# A nanobody against a Spirosoma Tat signal sequence protein

The target is a protein from Spirosoma endophyticum annotated as a Tat (twin-arginine translocation) pathway signal sequence, and the chain shown may be only one domain of it. Its binding site combines a helical stretch with neighboring strands and loops, offering hydrophobic side chains, scattered charges and exposed backbone.

Target sequence: MTEYNLNKLTRRKLINLAFTSAAFLAEVTQPAFKLELYYFEGHFIEVSYRKKKPVNEAVHWQICTVNHFPDSPDNTNYLTIYLTQITLPMGKMKN

The starting binder is a nanobody of 124 residues: QVQLVESGGGLVQAGGSLRLSCAASRRISNLQMMAWFRQAPGKEREFVAKIVIKSGATTYGDSVKGRFTISRDNAEYLVYLQMDSLKPEDTAVYYCAARVLIEEDGGFYVHDYWGQGTQVTVSS

This is the structural model for those sequences.
């Protein structure tokens, strides 16, 4: 049992945790949608994005959702998109 | 346009060391972190290490933990990857990446810059 309770974090804090402290595990990228999967202290954190039109010169990805779930056998169904997509991040990350 | 340029790659014997550098061509506003990834032939890109620009906090991939060290020069947009105890399986093209995080009107936006890569070859 970890002392971290991710349910207590604000959206901003969860985003910062994912980007600064969590380990990147996998991504799924499609033309207008992207997912990133992170791992922190017994939890997975998933960040979803939609593509934003260019501003000045750079394409930006807008963060849509930030979800989290414990690293538990009961939650393996949330990982299947990373195993079955053409980018298959879980299997490819083990390489 | 911002460009990231990697350098320091090359051929080294197993057990040896290399130091990679990554420099941005100009200042990057709202730079949150810089990272190293690598890709071996026929494999997917693998996370190696990242460093948070403001705090200096670091995170490593499991395969390199204890052997590689990411660091940066506070005076420049320069990031280094010190690679010690190199193994043949560390052979890959190493890419530098930079992430910009923008908060605007209650929303969060991300843009990533990538370098062209530098080859590291570790011979047995």

Residues are numbered sequentially along each chain, without an antibody numbering scheme. All structures and effects of sequence changes here are computer predictions, not measurements. Each mutant is made from and compared with the parent, meaning the best design so far.

## CDR3 between the helix and the strands

Binder Leu101 rests against Phe19 in the target's helix. If we introduce L101F, should we expect the binder to improve?

Yes, an improvement is expected, and this mutant becomes the parent. Phe101 keeps the contact with target Phe19 and also reaches Ile15, although binder Val110 loses touch with target Ile63. The larger ring may cover this hydrophobic patch more fully.

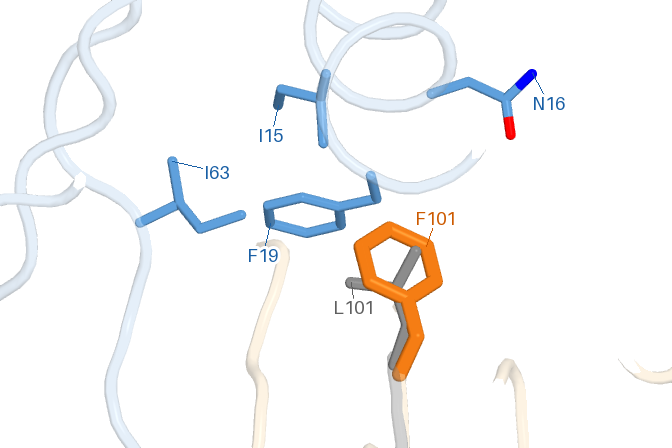
L101F beside target Ile15 and Phe19, with the old side chain gray, the new one orange and target residues blue. These views use one predicted model apiece and draw its polar contacts as dashes; some don't hold up in repeat predictions, and the text doesn't count them.

Binder Arg99 forms a salt bridge with target Glu36 and hydrogen bonds to Tyr38 and Tyr49, with Lys34 nearby. Binder Phe101 covers target Ile15 and Phe19, while binder Phe108 lies against target Arg11, Arg12, Ile15 and Ile63. Does R99T/F101H/F108M compromise predicted binding?

Yes, severely. The binder shifts, and its Thr99 finds no steady partner. His101 retains only target Phe19, and Met108 loses target Arg11 while keeping a backbone hydrogen bond to Ile63. Losing the arginine's polar network is a plausible cause, but the replacements act together here.

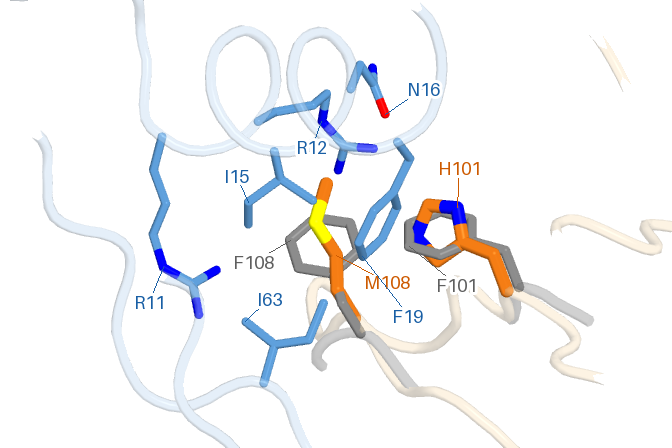
F108M and F101H near target Arg11, Arg12, Ile15, Phe19 and Ile63.

Alongside Phe101 on the helix, binder Glu103 pairs with target Arg12, and binder Tyr109 touches target Lys52 and Gln62. With F101W/E103R/Y109F, is the binder predicted to become less sticky?

Yes, much less. In a shifted pose, Trp101 adds target Asn16 to its contacts and Phe109 lies along target His60, Trp61 and Gln62. Arg103 has no lasting contact. Swapping an acid for a base removes the salt bridge and may repel target Arg12, though this replacement is not tested alone.

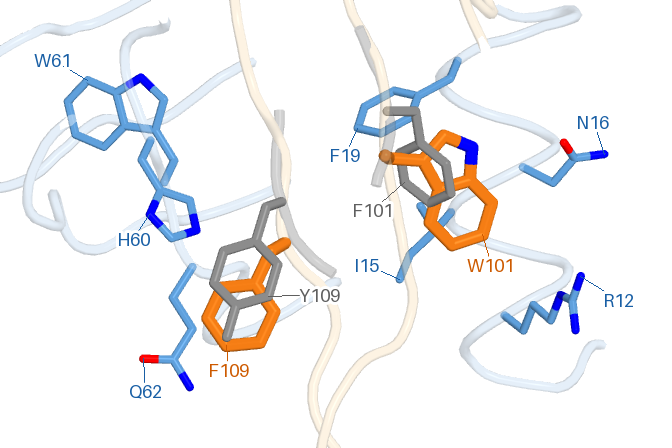
F101W and Y109F with target Ile15, Phe19, His60, Trp61 and Gln62.

Binder Asp112 sits close to target Glu36, another negative charge. Suppose we introduce D112T: what happens to binding?

Predicted binding decreases. Thr112 makes no steady contact, the pose moves, and binder Met33 and Lys50 both lose their hold on target Phe19. Removing a like charge sounds helpful, but the target's positive Lys34 is also in this area, so the aspartate may help position the loop among mixed charges.

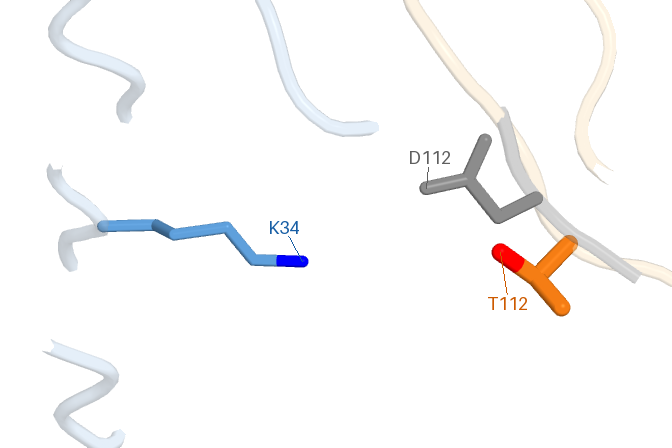
D112T near target Lys34.

Binder Arg99 ties together target Glu36, Tyr38 and Tyr49. Does R99H make the modelled association less stable?

Yes, far less stable. His99 touches only target Phe19, and the binder settles differently. This single replacement shows that the position matters. Histidine, like threonine, is shorter than arginine and lacks its dependable positive charge, so it probably cannot sustain the same network.

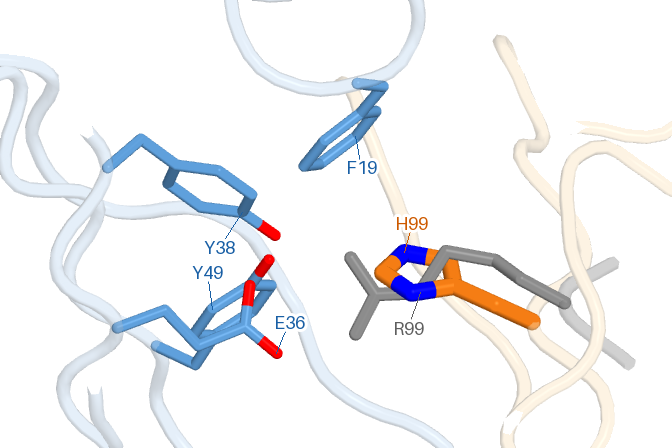
R99H among target Phe19, Glu36, Tyr38 and Tyr49.

## CDR2 and CDR1 at the end of the helix

Binder Thr59, in CDR2, leans on target Ala23. Should we expect T59S to improve the binder?

No, expect no meaningful change, so the parent stays. The pose shifts and Ser59 only grazes target Phe24. Threonine's extra methyl group seems to contribute little.

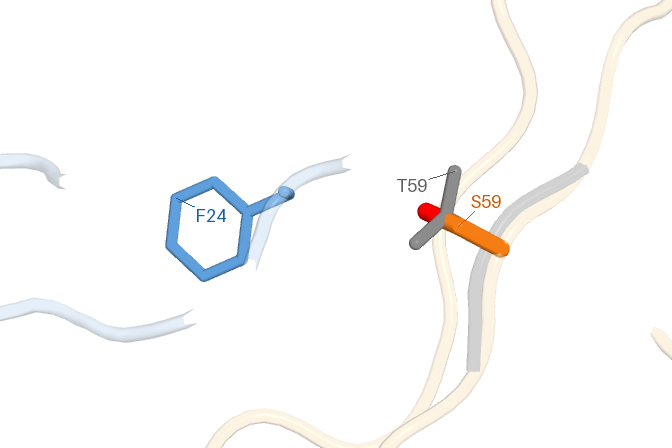
T59S near target Phe24, with the old binder laid onto the new pose.

Binder Ala57, also in CDR2, has no steady contact with the target. Does A57K compromise predicted binding?

No, it is an improvement, and Lys57 is carried forward. The new side chain lies against target Ser21. Its length probably lets it reach surface that alanine leaves uncovered. No salt bridge appears, so the gain cannot simply be put down to charge pairing.

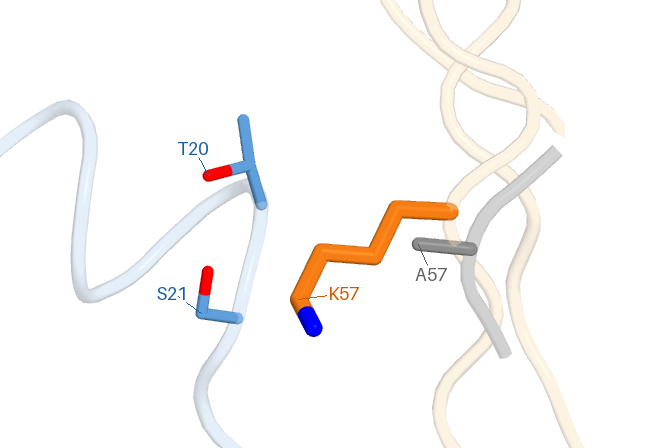
A57K beside target Thr20 and Ser21.

Binder Met33, in CDR1, contacts target Phe19. With M33Y, does the binder become less sticky in the prediction?

No, it is about equally sticky, and the parent keeps methionine. Tyr33 just brushes target Phe19 and Tyr38, while binder Phe47 loses target Ala23. The ring appears to fit without settling firmly against either neighbor.

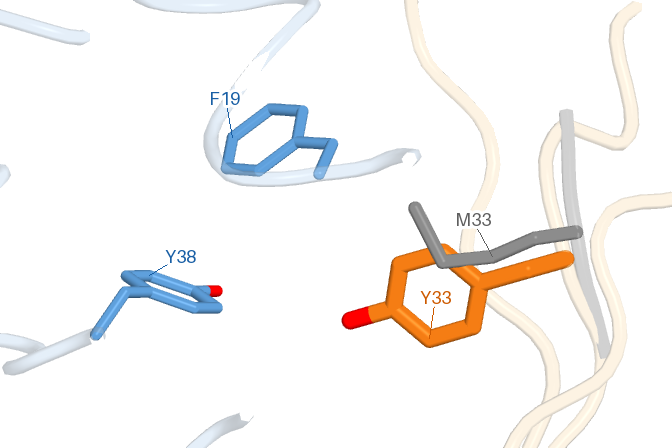
M33Y with target Phe19 and Tyr38.

Binder Thr59 still rests on target Ala23. What happens to binding if we introduce T59P?

It is predicted to decrease. Pro59 only skims target Thr20, Ser21 and Ala22. Binder Lys57 loses target Ser21, and binder Gln32 and Met33 no longer pack against target Phe19, though Gln32 gains a hydrogen bond to its backbone. Since serine is tolerated, the likely problem is proline's constraint on the backbone, which could displace its neighbors.

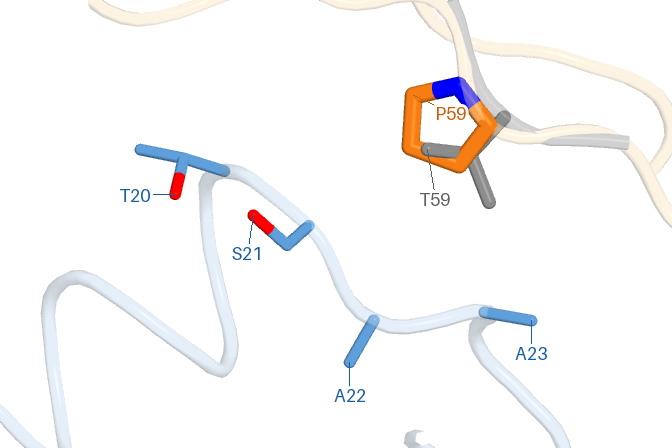
T59P beside target Thr20, Ser21, Ala22 and Ala23.

## The target strand and its neighboring pocket

Binder Tyr109, in CDR3, lies against target Lys52 and Gln62. Does Y109R make the predicted association less stable?

Yes, by a wide margin. Arg109 keeps those neighbors and even adds a hydrogen bond to target His60, so the contacts alone do not explain the drop. A positive charge beside target Lys52, or the loss of a flat ring, could be responsible.

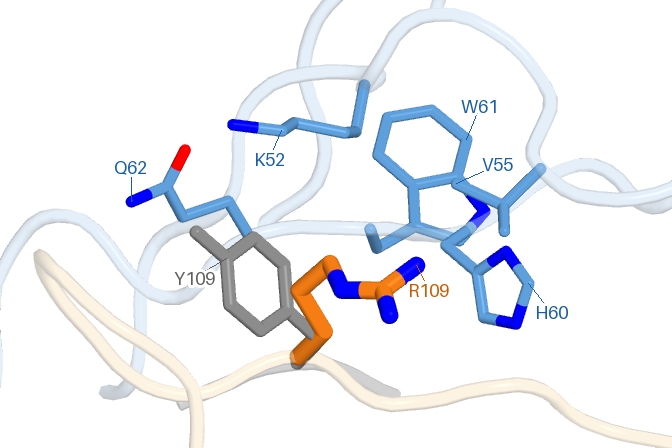
Y109R with target Lys52, His60 and Gln62.

In the parent, Met33 touches target Phe19, Tyr109 touches target Lys52 and Gln62, and His111 touches target Ala58 and His60. If we introduce M33Y/Y109F/H111D, should we expect an improvement?

Yes, an improvement is expected, and all three replacements pass into the new parent. Tyr33 now packs against target Phe19 and hydrogen bonds to Tyr38. Phe109 lines target His60, Trp61 and Gln62, while Asp111 keeps target Ala58 and hydrogen bonds to His60. Binder Lys57 also gains a hydrogen bond to the backbone of target Ser21. These additions may outweigh small losses elsewhere, but no one replacement can take the credit, and M33Y alone makes little difference.

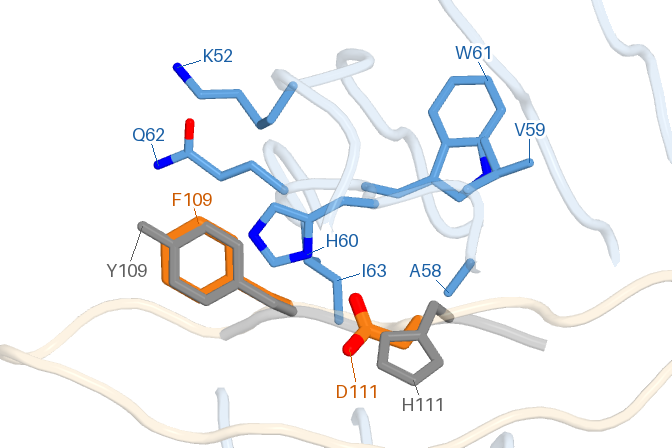
Y109F and H111D along target Ala58, His60, Trp61 and Gln62.

Binder Asp111 now touches target Ala58 and hydrogen bonds to His60. Does D111Y compromise predicted binding?

No, it matches the parent, which keeps aspartate. Tyr111 preserves both interactions and reaches target Val55, while binder Phe109 loses target Trp61. A negative charge therefore seems unnecessary here. The hydrogen bond that both residues make may matter more.

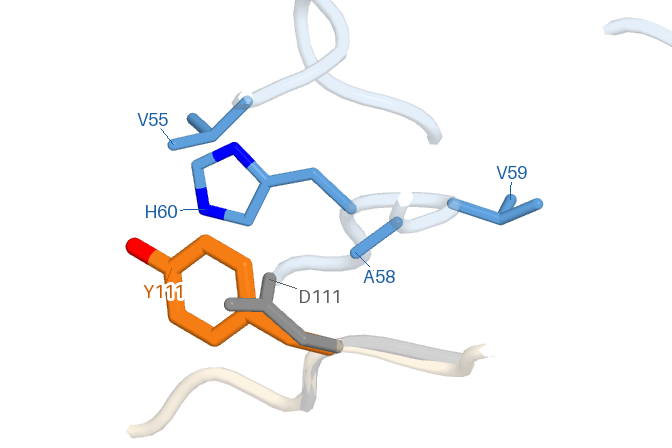
D111Y near target Val55, Ala58 and His60.

Binder Ile102 grazes target His60, and binder Tyr113 rests on target Ala58. Binder Val110 nestles among target Phe19, Tyr49 and Trp61, forming a backbone hydrogen bond with the last. With I102L/V110F/Y113F, is the binder expected to become less sticky?

Yes, markedly so. Leu102 and Phe113 make the same contacts as before. Phe110 keeps the backbone bond, but its packing moves from target Trp61 to Ile63. Binder Arg99 loses target Phe19, and binder Phe101 loses both Ile15 and Phe19. The bulky ring at 110 may crowd these neighbors off the helix, although its effect is not isolated.

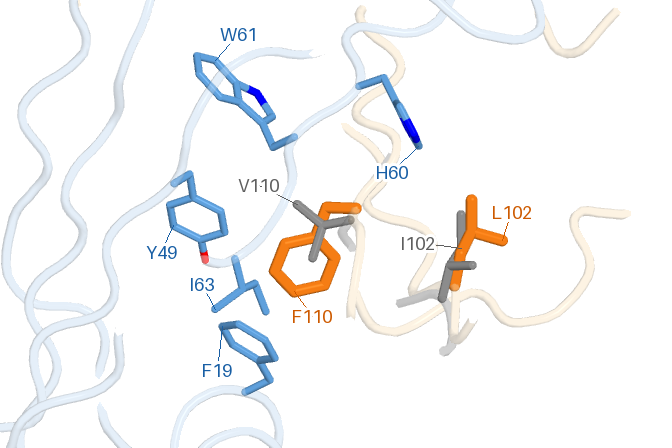
V110F and I102L with target Phe19, Tyr49, His60, Trp61 and Ile63.

Binder Tyr33 engages target Phe19 and Tyr38, and Val110 occupies its pocket. In this parent, Asp112 forms a salt bridge with target Lys34 and a backbone hydrogen bond with Val59. Suppose we introduce Y33Q/V110R/D112G: what happens?

Predicted binding falls sharply, and the binder can no longer be placed reliably, so no new contacts can be described. The mutant removes a ring, puts a charge at a hydrophobic position and trades an acid for flexible glycine. Any of these could contribute.

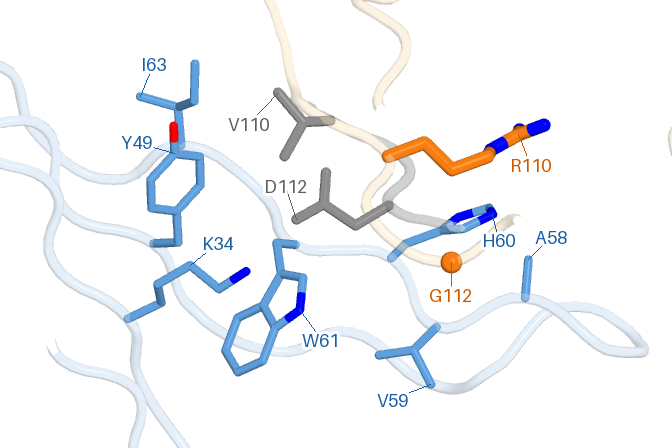
V110R and D112G with target Lys34, Tyr49, Val59 and Trp61.

Binder Lys50, in CDR2, hydrogen bonds to the backbone of target Ala22 and lies against Phe24, while binder Val110 and Asp112 hold the target strand. Does K50D/V110Y/D112I make the modelled association less stable?

Yes, far less, and again no trustworthy arrangement emerges. Aspartate cannot donate lysine's hydrogen bond, tyrosine may overfill the pocket, and isoleucine cannot form a salt bridge with target Lys34. Their separate effects remain unknown.

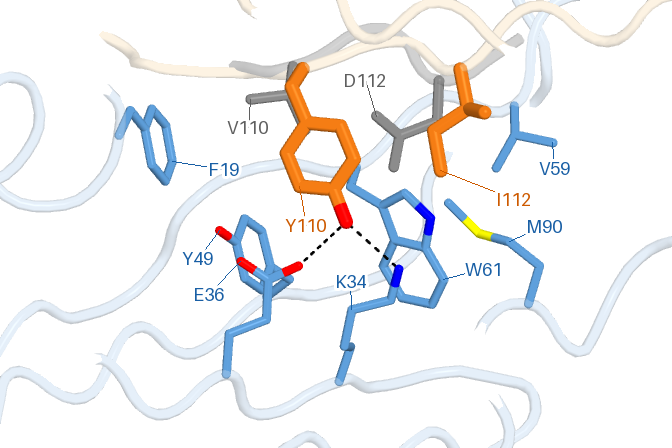
V110Y and D112I with target Phe19, Lys34, Tyr49, Val59 and Trp61.

## The aromatic residues of CDR3

Binder Phe101 covers target Ile15 and Phe19. If we introduce F101N, should we expect the binder to improve?

No, expect no meaningful change, and phenylalanine stays. Asn101 keeps target Phe19 but loses Ile15. This qualifies the gain from L101F: in the present parent, neither the ring nor the Ile15 contact appears essential. The contacts do not explain why a small polar residue does as well.

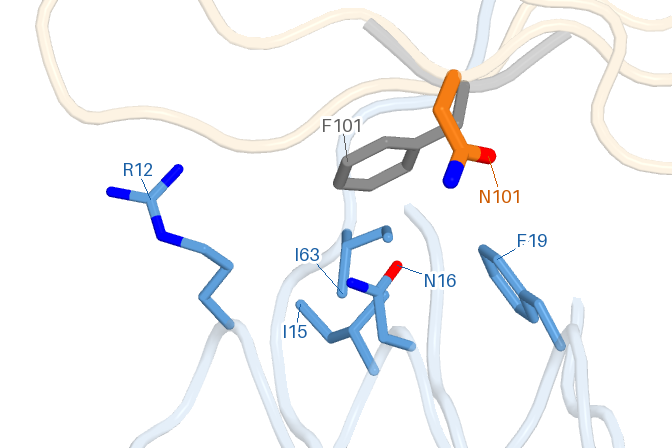
F101N beside target Ile15 and Phe19.

Binder Phe109 lies along target His60, Trp61 and Gln62. Does restoring tyrosine with F109Y compromise predicted binding?

No, it matches the parent, which is retained. Tyr109 touches the same residues, suggesting that the ring does the work and the hydroxyl matters little. Y109F is thus unlikely to explain the gain from M33Y/Y109F/H111D.

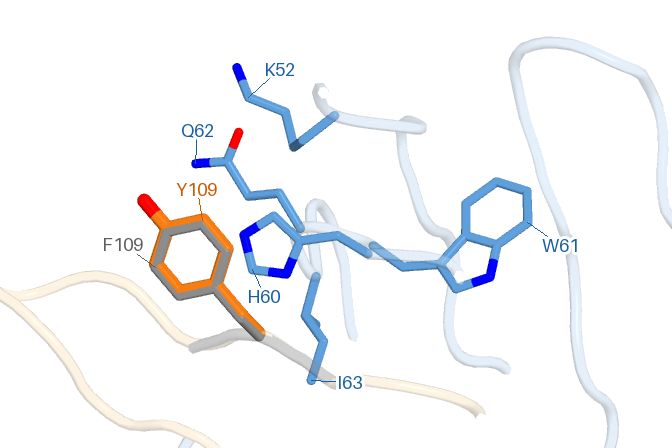
F109Y along target His60, Trp61 and Gln62.

## The whole interface

The best design carries M33Y/A57K/L101F/Y109F/H111D. It is predicted to bind far better than the starting nanobody, and its interface is modelled with confidence.

Final sequence: QVQLVESGGGLVQAGGSLRLSCAASRRISNLQYMAWFRQAPGKEREFVAKIVIKSGKTTYGDSVKGRFTISRDNAEYLVYLQMDSLKPEDTAVYYCAARVFIEEDGGFFVDDYWGQGTQVTVSS

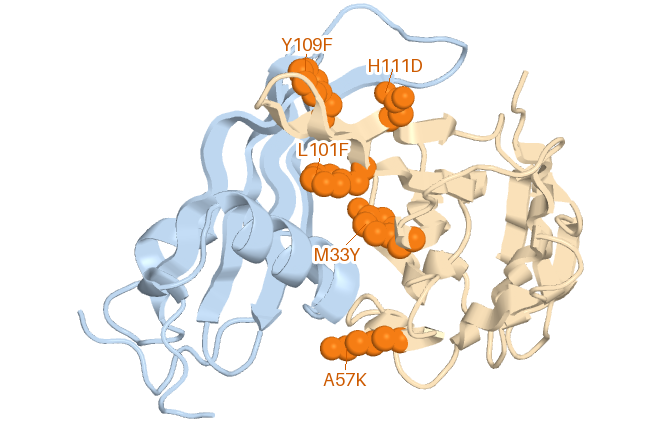
The final complex, with the target pale blue, the binder pale orange and side chains that differ from the start as orange spheres.

What does this target want from a binder? The predictions favor a CDR3 that forms backbone hydrogen bonds with target Val59, Trp61 and Ile63 while the binder surrounds target Phe19. Their clearest side-chain preferences are arginine at binder position 99, facing target Glu36 and Tyr49, aspartate at 112 near target Lys34, and an aromatic ring at 109. Lysine at 57 adds a useful contact with target Ser21.

The favored design also keeps a compact valine at 110, Lys50 against the target backbone, Glu103 paired with target Arg12 and Phe108 between helix and strand, though these are only ever changed in combination. Binder Tyr33 bridges target Phe19 and Tyr38. In the framework, Phe37 and Phe47 cover target Phe24 and Arg45 pairs with target Glu27, all untested.

There is latitude for phenylalanine or asparagine at binder position 101, aspartate or tyrosine at 111, and threonine or serine at 59. The predictions argue against shortening Arg99, placing threonine at 112, arginine at 109 or proline at 59, and, less conclusively, against a bulky or charged residue at 110.